Antibody Fv design against an archaeal copper exporting ATPase

Target sequence: MAKTVLKIEGMSCGMCSNKVDQFLKKVNKVTAVTVDLKKGTAEVIHDGAKDEDLIRAVVDAGYKAKVKKGLF

Starting Fv, numbered sequentially along each chain: VH: QVHLVQSGAEVKKPGASVKVSCKASGYTFTNYSVHWVRQAPGQRLEWMGWIGALYGTTRYSQKFQDRVTITRDTSASTAYMELSSLRSEDTAVYYCALTDVLSTSFALDIWGQGTMVTVSS VL: DIVMTQSPDSLAVSLGERATINCKSSQNLSDSDFGKNYFAWYQQKPGQPPKLLFYWASTRASGVPDRFSGSGSGTDFTLTISSLQAEDVAVYYCHQNLGLVYTFGGGTKVEIK

Structure prediction before any mutation:
Amino acid sequence: MAKTVLKIEGMSCGMCSNKVDQFLKKVNKVTAVTVDLKKGTAEVIHDGAKDEDLIRAVVDAGYKAKVKKGLF
Amino acid sequence: QVHLVQSGAEVKKPGASVKVSCKASGYTFTNYSVHWVRQAPGQRLEWMGWIGALYGTTRYSQKFQDRVTITRDTSASTAYMELSSLRSEDTAVYYCALTDVLSTSFALDIWGQGTMVTVSS
Amino acid sequence: DIVMTQSPDSLAVSLGERATINCKSSQNLSDSDFGKNYFAWYQQKPGQPPKLLFYWASTRASGVPDRFSGSGSGTDFTLTISSLQAEDVAVYYCHQNLGLVYTFGGGTKVEIK
Repeated sequence: MAKTVLKIEGMSCGMCSNKVDQFLKKVNKVTAVTVDLKKGTAEVIHDGAKDEDLIRAVVDAGYKAKVKKGLF
Repeated sequence: QVHLVQSGAEVKKPGASVKVSCKASGYTFTNYSVHWVRQAPGQRLEWMGWIGALYGTTRYSQKFQDRVTITRDTSASTAYMELSSLRSEDTAVYYCALTDVLSTSFALDIWGQGTMVTVSS
Repeated sequence: DIVMTQSPDSLAVSLGERATINCKSSQNLSDSDFGKNYFAWYQQKPGQPPKLLFYWASTRASGVPDRFSGSGSGTDFTLTISSLQAEDVAVYYCHQNLGLVYTFGGGTKVEIK
């Protein structure tokens, strides 16, 4: 199981986070989603889901997203 | 590079409907959100709505939401815009345009050639 | 909806002179999370679809000549053509893509004086 963190722009309400959660859970190979309104992030647990499909799901929900990349 | 080819010009009577097609070639259609923008003669560009790349979720401008339907056929790489209850003020060029969903710019960087719709009695 | 107000509605500029187009949004177009202004400029020549000139207010799209520049942030944006050429005769539109609904400015028609 892998974890991908998305940074989501413009997500400011509980209804917004529910829509993002629902759309991300529909992506193939996604097993769990945790949305944090305060941080503007979604943590996605999956078995090989493509980053591109996770981004597309958030965009379909009506928000802008990118994969949160760590610094080394 | 992605190219958009729209269906040909239409002449309609008031009260009719029009359905304009927008076919993408040269790339995977599912990478793009499709927007519809119209322009009446001598007037500004008006955004009508869009359809999302993954699930086909639609969002419409408030002005058009009661009359516009945006759909797609992903197997044909084609999006459609249908406008109902046509009036003379709907005479315009209708454009489809794409946003690369993975780009964070969300700008409309690929445009179809436009489809003239004339509404006259 | 976010209202986009362009000025002037039209302007006439001599060949080789500077053209300046302004656009004001009713709402701040920058987002603190991504640090970008969700604002674009388009050029439209007669009989053609619009062509993207700038995104993120000041980032040049591919193939746009160096004489064009985009500037501004927040609510106030400017498109500048440093030395107008004949092929620059067009209508220029500003555009916001921050919100759930996109909106365009009213356009600025640029002509040769």

All structures and changes in binding were predicted computationally, and none was confirmed by measurement.

Mutant 1. VH changed from S to A at position 33, G to T at 52 and Y to V at 55. S33 and G52 had only grazed target V59 and D60, respectively. Y55 had packed on target F23, K26, A57 and D60 and hydrogen-bonded to the backbone of F23 and V27. Predicted affinity was greatly reduced, and no reliable pose emerged. Losing the ring or crowding position 52 could each have been responsible.

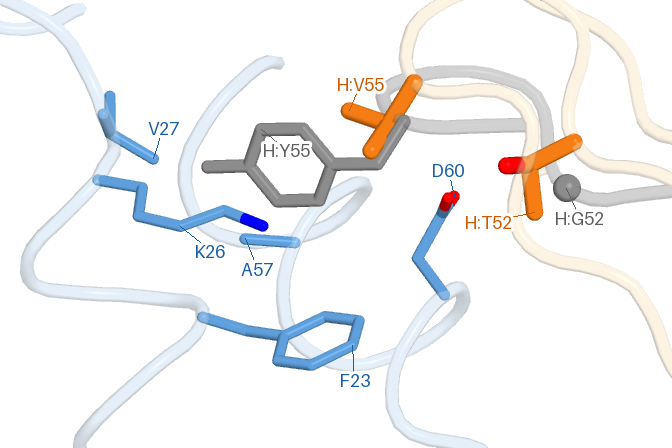
VH Y55V and G52T laid onto the parent's pose near target F23, K26 and D60, with old side chains gray, new ones orange and target residues blue. Only one of the repeated predictions is pictured each time, with dashes for its possible hydrogen bonds; the text goes by what most predictions agree on, which may be fewer bonds.

Mutant 2. F became L at VH position 106, and D became P at VL position 33. F106 had packed on target V59 and K64, while D33 had formed a salt bridge with target K7. Once these mutations were introduced, the modelled interaction weakened. L106 retained only K64, and P33 lay against target E9. The lost charge pair and smaller hydrophobic surface were both plausible causes.

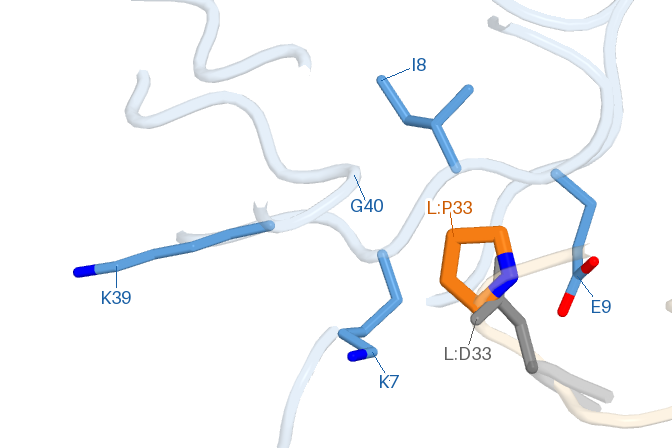
VL D33P with target K7, I8 and E9.

Mutant 3. The mutations were F to N at VH position 106, which had touched target V59 and K64, and D to W at VL position 31, which had sat against the like-charged target E9. This mutant was predicted to engage the target less strongly than the parent sequence. N106 lost V59, and W31 rested on target S12. Any relief of repulsion apparently failed to offset the other changes.

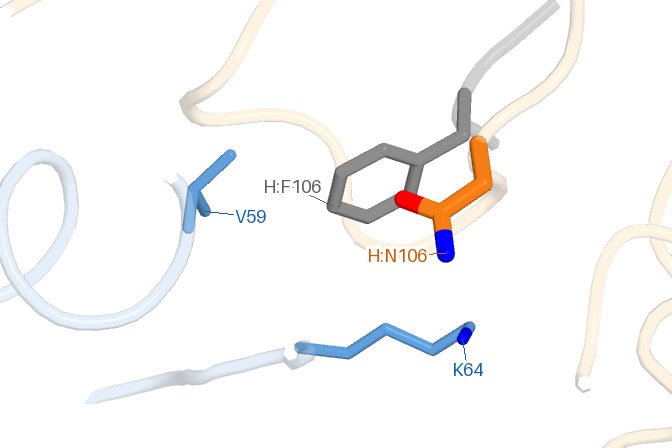
VH F106N with target V59 and K64.

Mutant 4. G became N at VH position 52, at the edge of target D60, and S became G at VL position 30, which had no consistent target contact. According to the model, binding decreased sharply, and the Fv could not be placed with confidence. The VH mutation was the likelier cause, since a side chain there could disturb the CDR-H2 backbone around D60.

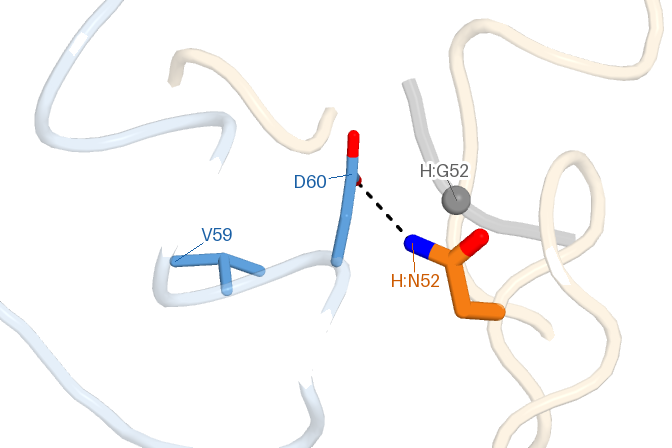
VH G52N with target V59 and D60.

Mutant 5. VH changed from W to F at position 50, which had packed on target V59, and from G to N at position 52, beside target D60. The prediction was far worse than for the parent sequence, again without a dependable pose. Sharing this result with mutant 4 pointed toward N52 and left the effect of F50 unknown.

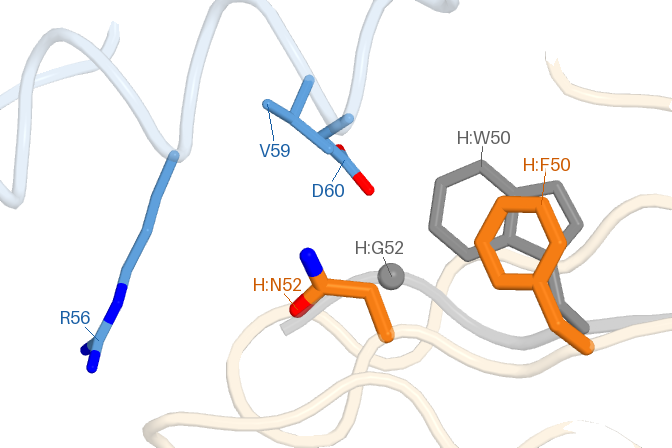
VH W50F and G52N with target R56, V59 and D60.

Mutant 6. L became Y at VH position 54, while VL changed from D to N at position 31 and N to S at 97. L54 had packed on target R56 and A57, D31 had faced target E9, and the N97 backbone had hydrogen-bonded to target K64. Predicted affinity improved, and this became the parent sequence. Y54 additionally reached target V27 and D53, N31 removed a like-charge pairing, and S97 kept the backbone bond. VL S32 also gained a hydrogen bond to E9. Broader packing and reduced repulsion may both have helped.

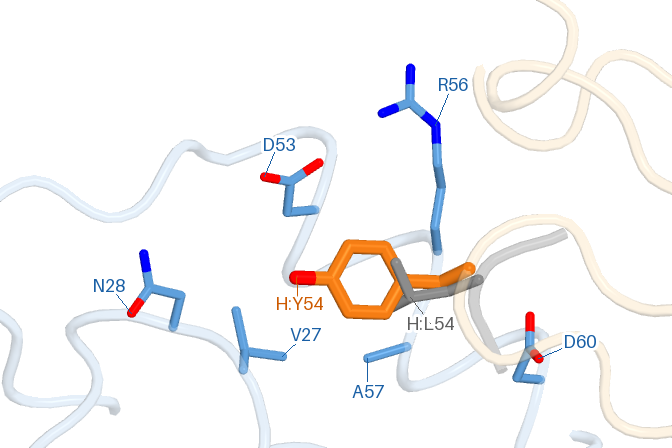
VH L54Y with target V27, D53, R56 and A57.

Mutant 7. Y became F at VH position 54, and Y became L at VL position 38. Y54 had spanned target V27, D53, R56 and A57, while Y38 had hydrogen-bonded to target E9 and packed on E9 and K64. With these mutations, the computed interaction weakened. F54 no longer reached V27, and L38 touched only K64, suggesting that the reach or polarity of one or both tyrosines mattered.

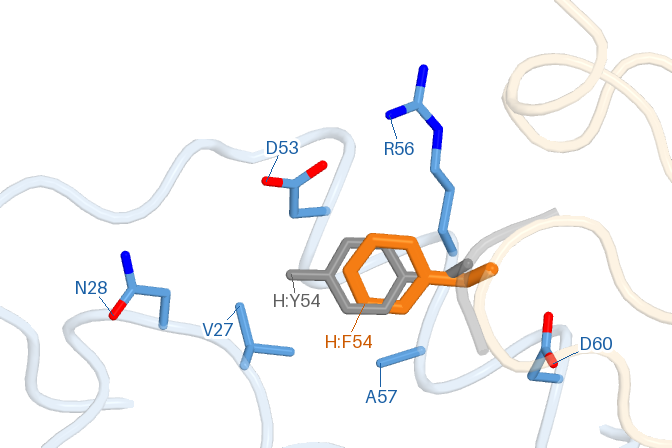
VH Y54F with target V27, D53, R56 and A57.

Mutant 8. VH changed from Y to I at position 54 and L to N at 102, and VL from L to Y at position 100. Y54 had covered the patch around target A57, L102 had packed on target E52 and I55, and L100 on target G62. The mutant engaged the target far less strongly in the prediction. I54 lost V27, D53 and A57, N102 merely brushed target R56, and Y100 found no lasting contact. Thinner packing at several sites probably added up.

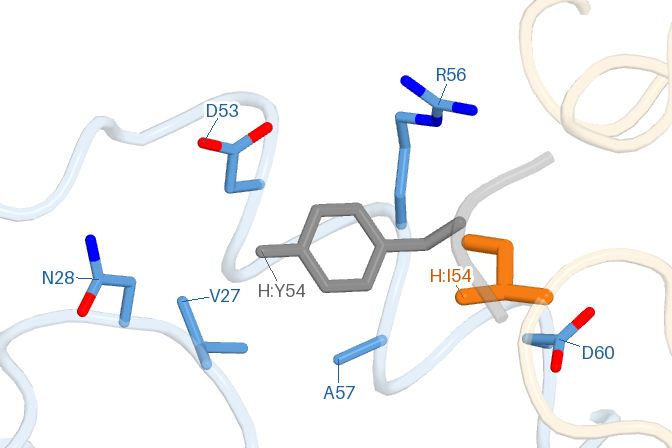
VH Y54I with target V27, D53, R56 and D60.

Mutant 9. L became H at VH position 102, and F became G at VL position 34. L102 had rested on target E52 and I55, and F34 across target K7, I8, E9, K64, A65 and K66. The model indicated a large decrease in binding. H102 only skimmed target E52 and R56, and G34 made no stable contact. Removing a ring that bridged two target strands was probably costly, although its effect was not isolated.

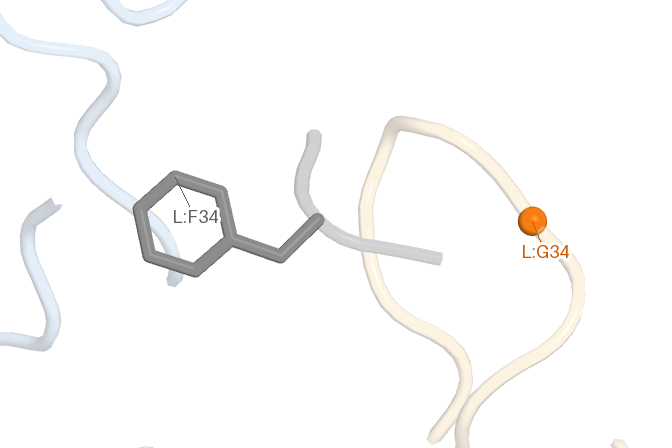
VL F34G, with the parent laid onto the new pose and no target residue near enough to draw.

Mutant 10. VH changed from G to H at position 52 and A to E at 53. G52 had bordered target D60, while A53 had packed on target R56 and bonded to D60 through its backbone. The computed result was far worse, with no trustworthy pose. The histidine may have crowded the loop, and the glutamate may have been repelled by D60.

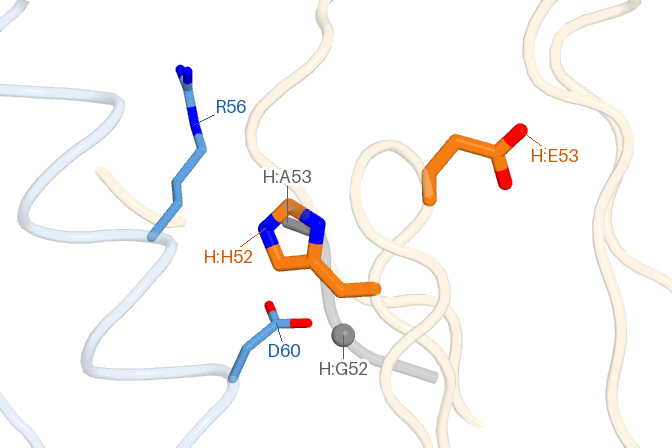
VH G52H and A53E laid onto the parent's pose near target R56 and D60.

Mutant 11. VH changed from T to E at position 104 and F to Y at 106, both in CDR-H3. T104 had scarcely reached target A65, and F106 had packed on target V59 and K64. Predicted affinity rose, making this the parent sequence. E104 packed on target K66, a favorable charge match, though no salt bridge appeared. Y106 gave up V59 but kept K64 and hydrogen-bonded to the A65 backbone. These gains presumably outweighed the loss of hydrogen bonds from VL S32 and Y38 to target E9.

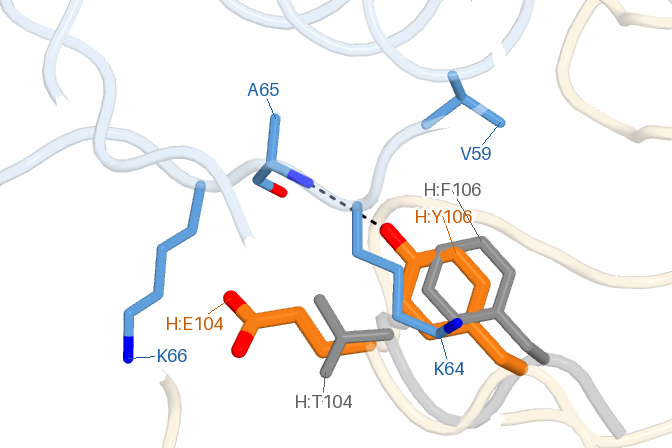
VH F106Y and T104E with target V59, K64, A65 and K66.

Mutant 12. Y became F at VH position 55, and S became T at VL position 97. Y55 had hydrogen-bonded to the backbone of target F23 and V27, and the S97 backbone to target K64. The modelled interaction persisted essentially unaltered, and the parent sequence was retained. F55 lost those two bonds but kept all its packing, and T97 preserved the K64 bond. The ring at 55 thus seemed more important than its hydroxyl.

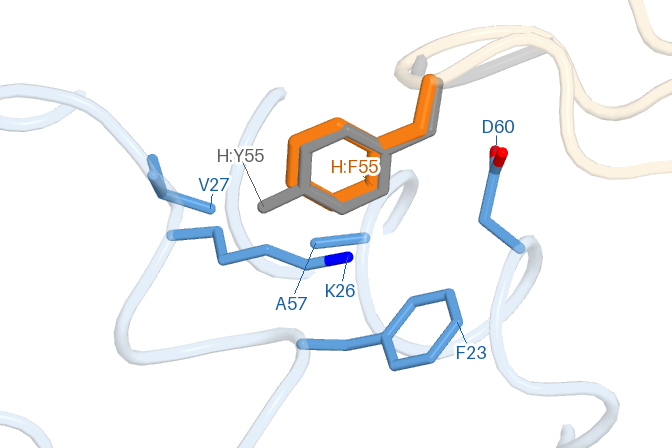
VH Y55F with target F23, K26, V27, A57 and D60.

Mutant 13. VH changed from Y to P at position 54 and Y to F at 55, and VL from D to L at position 33. Both tyrosines had packed on target A57 and made backbone bonds to target D60. D33 had hydrogen-bonded to target E9 and G10, despite sharing the charge of E9. This mutant was predicted to bind less strongly than the parent sequence. P54, lacking an amide hydrogen, lost its D60 bond along with much of its packing, and L33 made only glancing contacts. As F55 had been tolerated in mutant 12, these two were the likelier causes.

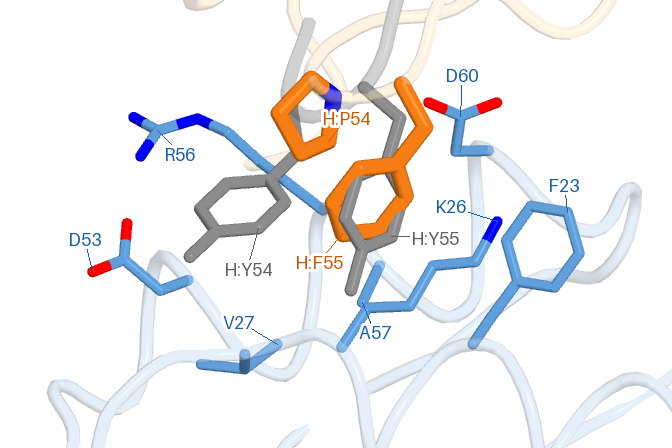
VH Y55F and Y54P with target F23, V27, R56, A57 and D60.

Mutant 14. VH changed from N to S at position 31 and S to T at 33, both in CDR-H1. N31 had hydrogen-bonded to target R56, and S33 had lightly touched target V59. According to the model, binding increased, and this became the parent sequence. S31 bonded to R56 through its backbone, T33 still only grazed V59, and VL L100 gained packing on target G62. These small shifts did not clearly explain the improvement.

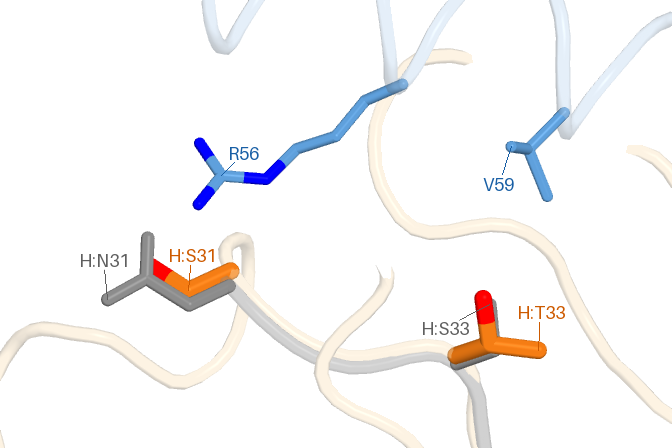
VH N31S and S33T with target R56 and V59.

Mutant 15. VH changed from T to N at position 57 and Y to T at 106. T57 had hydrogen-bonded to target D60 through both backbone and side chain, while Y106 had contacted target K64 and A65. The prediction was much worse than for the parent sequence. N57 lost both D60 bonds and lay on target F23, and T106 lost the A65 bond. Weakening two separate anchors probably accounted for the large drop.

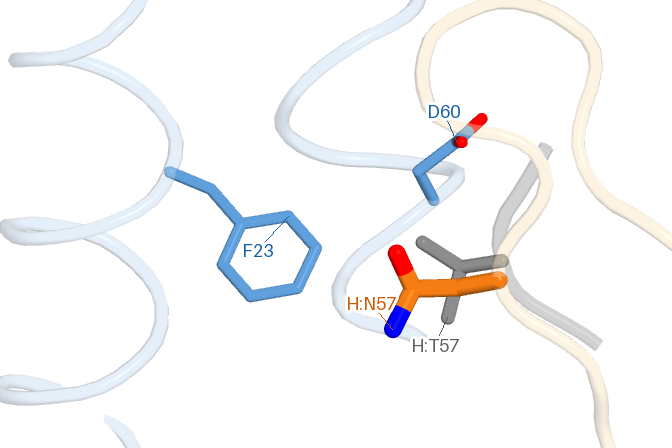
VH T57N with target F23 and D60.

Mutant 16. VH changed from Y to F at position 55, which had bonded to the backbone of target F23 and V27, and from L to D at 102, which had packed on target E52 and I55. Predicted affinity was reduced. F55 again kept its packing without those bonds. D102 formed a salt bridge with target R56 but left E52 and I55, and VH E104 lost target K66. Given mutant 12, the likely explanation was that an exposed charge pair poorly replaced the leucine's packing.

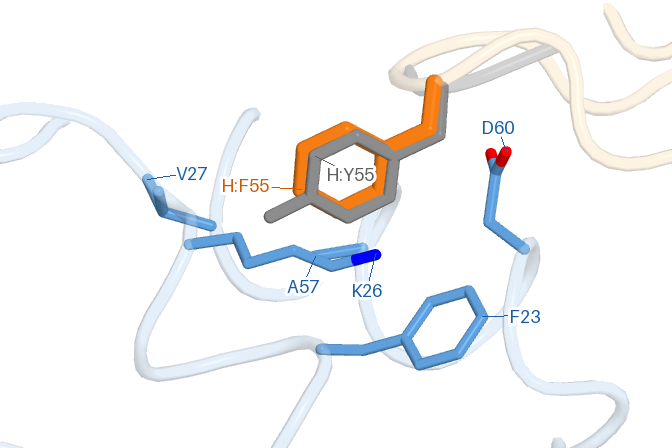
VH Y55F with target F23, K26, V27, A57 and D60.

Mutant 17. L became Y at VH position 102, and L became I at VL position 100. L102 had packed on target E52 and I55, and L100 on target G62, Y63 and K64. Once both were replaced, the modelled interaction weakened. Y102 kept the same partners, whereas I100 barely reached G62. The branched isoleucine may have fitted that target loop less well, though a cost from Y102 could not be excluded.

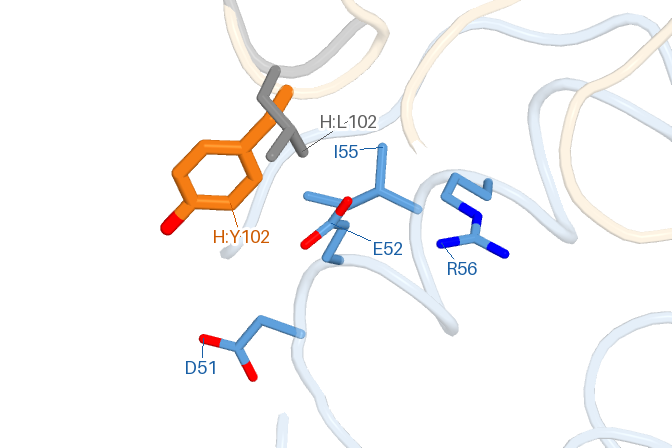
VH L102Y with target E52, I55 and R56.

The best design was mutant 14, which had a confidently modelled interface and was predicted to bind far better than the starting Fv. It combined the mutations of mutants 6, 11 and 14.

Its sequence: VH: QVHLVQSGAEVKKPGASVKVSCKASGYTFTSYTVHWVRQAPGQRLEWMGWIGAYYGTTRYSQKFQDRVTITRDTSASTAYMELSSLRSEDTAVYYCALTDVLSESYALDIWGQGTMVTVSS VL: DIVMTQSPDSLAVSLGERATINCKSSQNLSNSDFGKNYFAWYQQKPGQPPKLLFYWASTRASGVPDRFSGSGSGTDFTLTISSLQAEDVAVYYCHQSLGLVYTFGGGTKVEIK

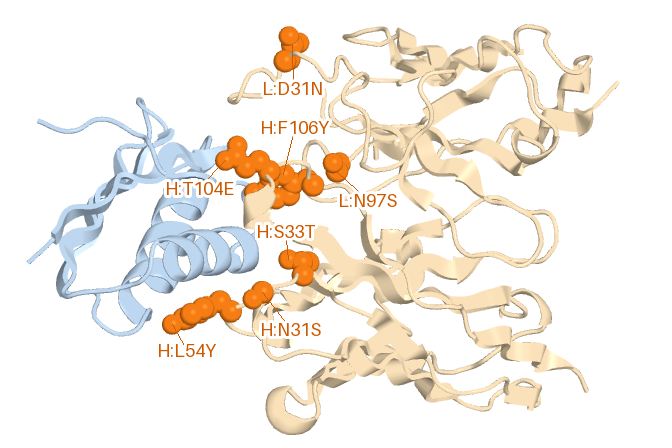
The whole final complex, with the target pale blue, the Fv pale orange and side chains that differ from the start as orange spheres.

Overall, the predictions favored a CDR-H2 that surrounded target D60 with backbone hydrogen bonds from VH 53 to 57, with glycine at 52, tyrosine at 54, an aromatic ring at 55 and threonine at 57. In CDR-H3 they favored leucine at VH 102 against target I55, glutamate at 104 beside target K66, and tyrosine at 106 reaching the target A65 backbone. On VL, they favored F34 across the target strands, Y38 and L100 around target K64, and neutral N31 near target E9.

They disfavored side chains at VH 52, proline or isoleucine at VH 54, polar replacements at VH 102, nonaromatic residues at VH 106, and removal of VL D33 or F34. Every mutant carried several mutations, so these preferences for single positions remained inferences.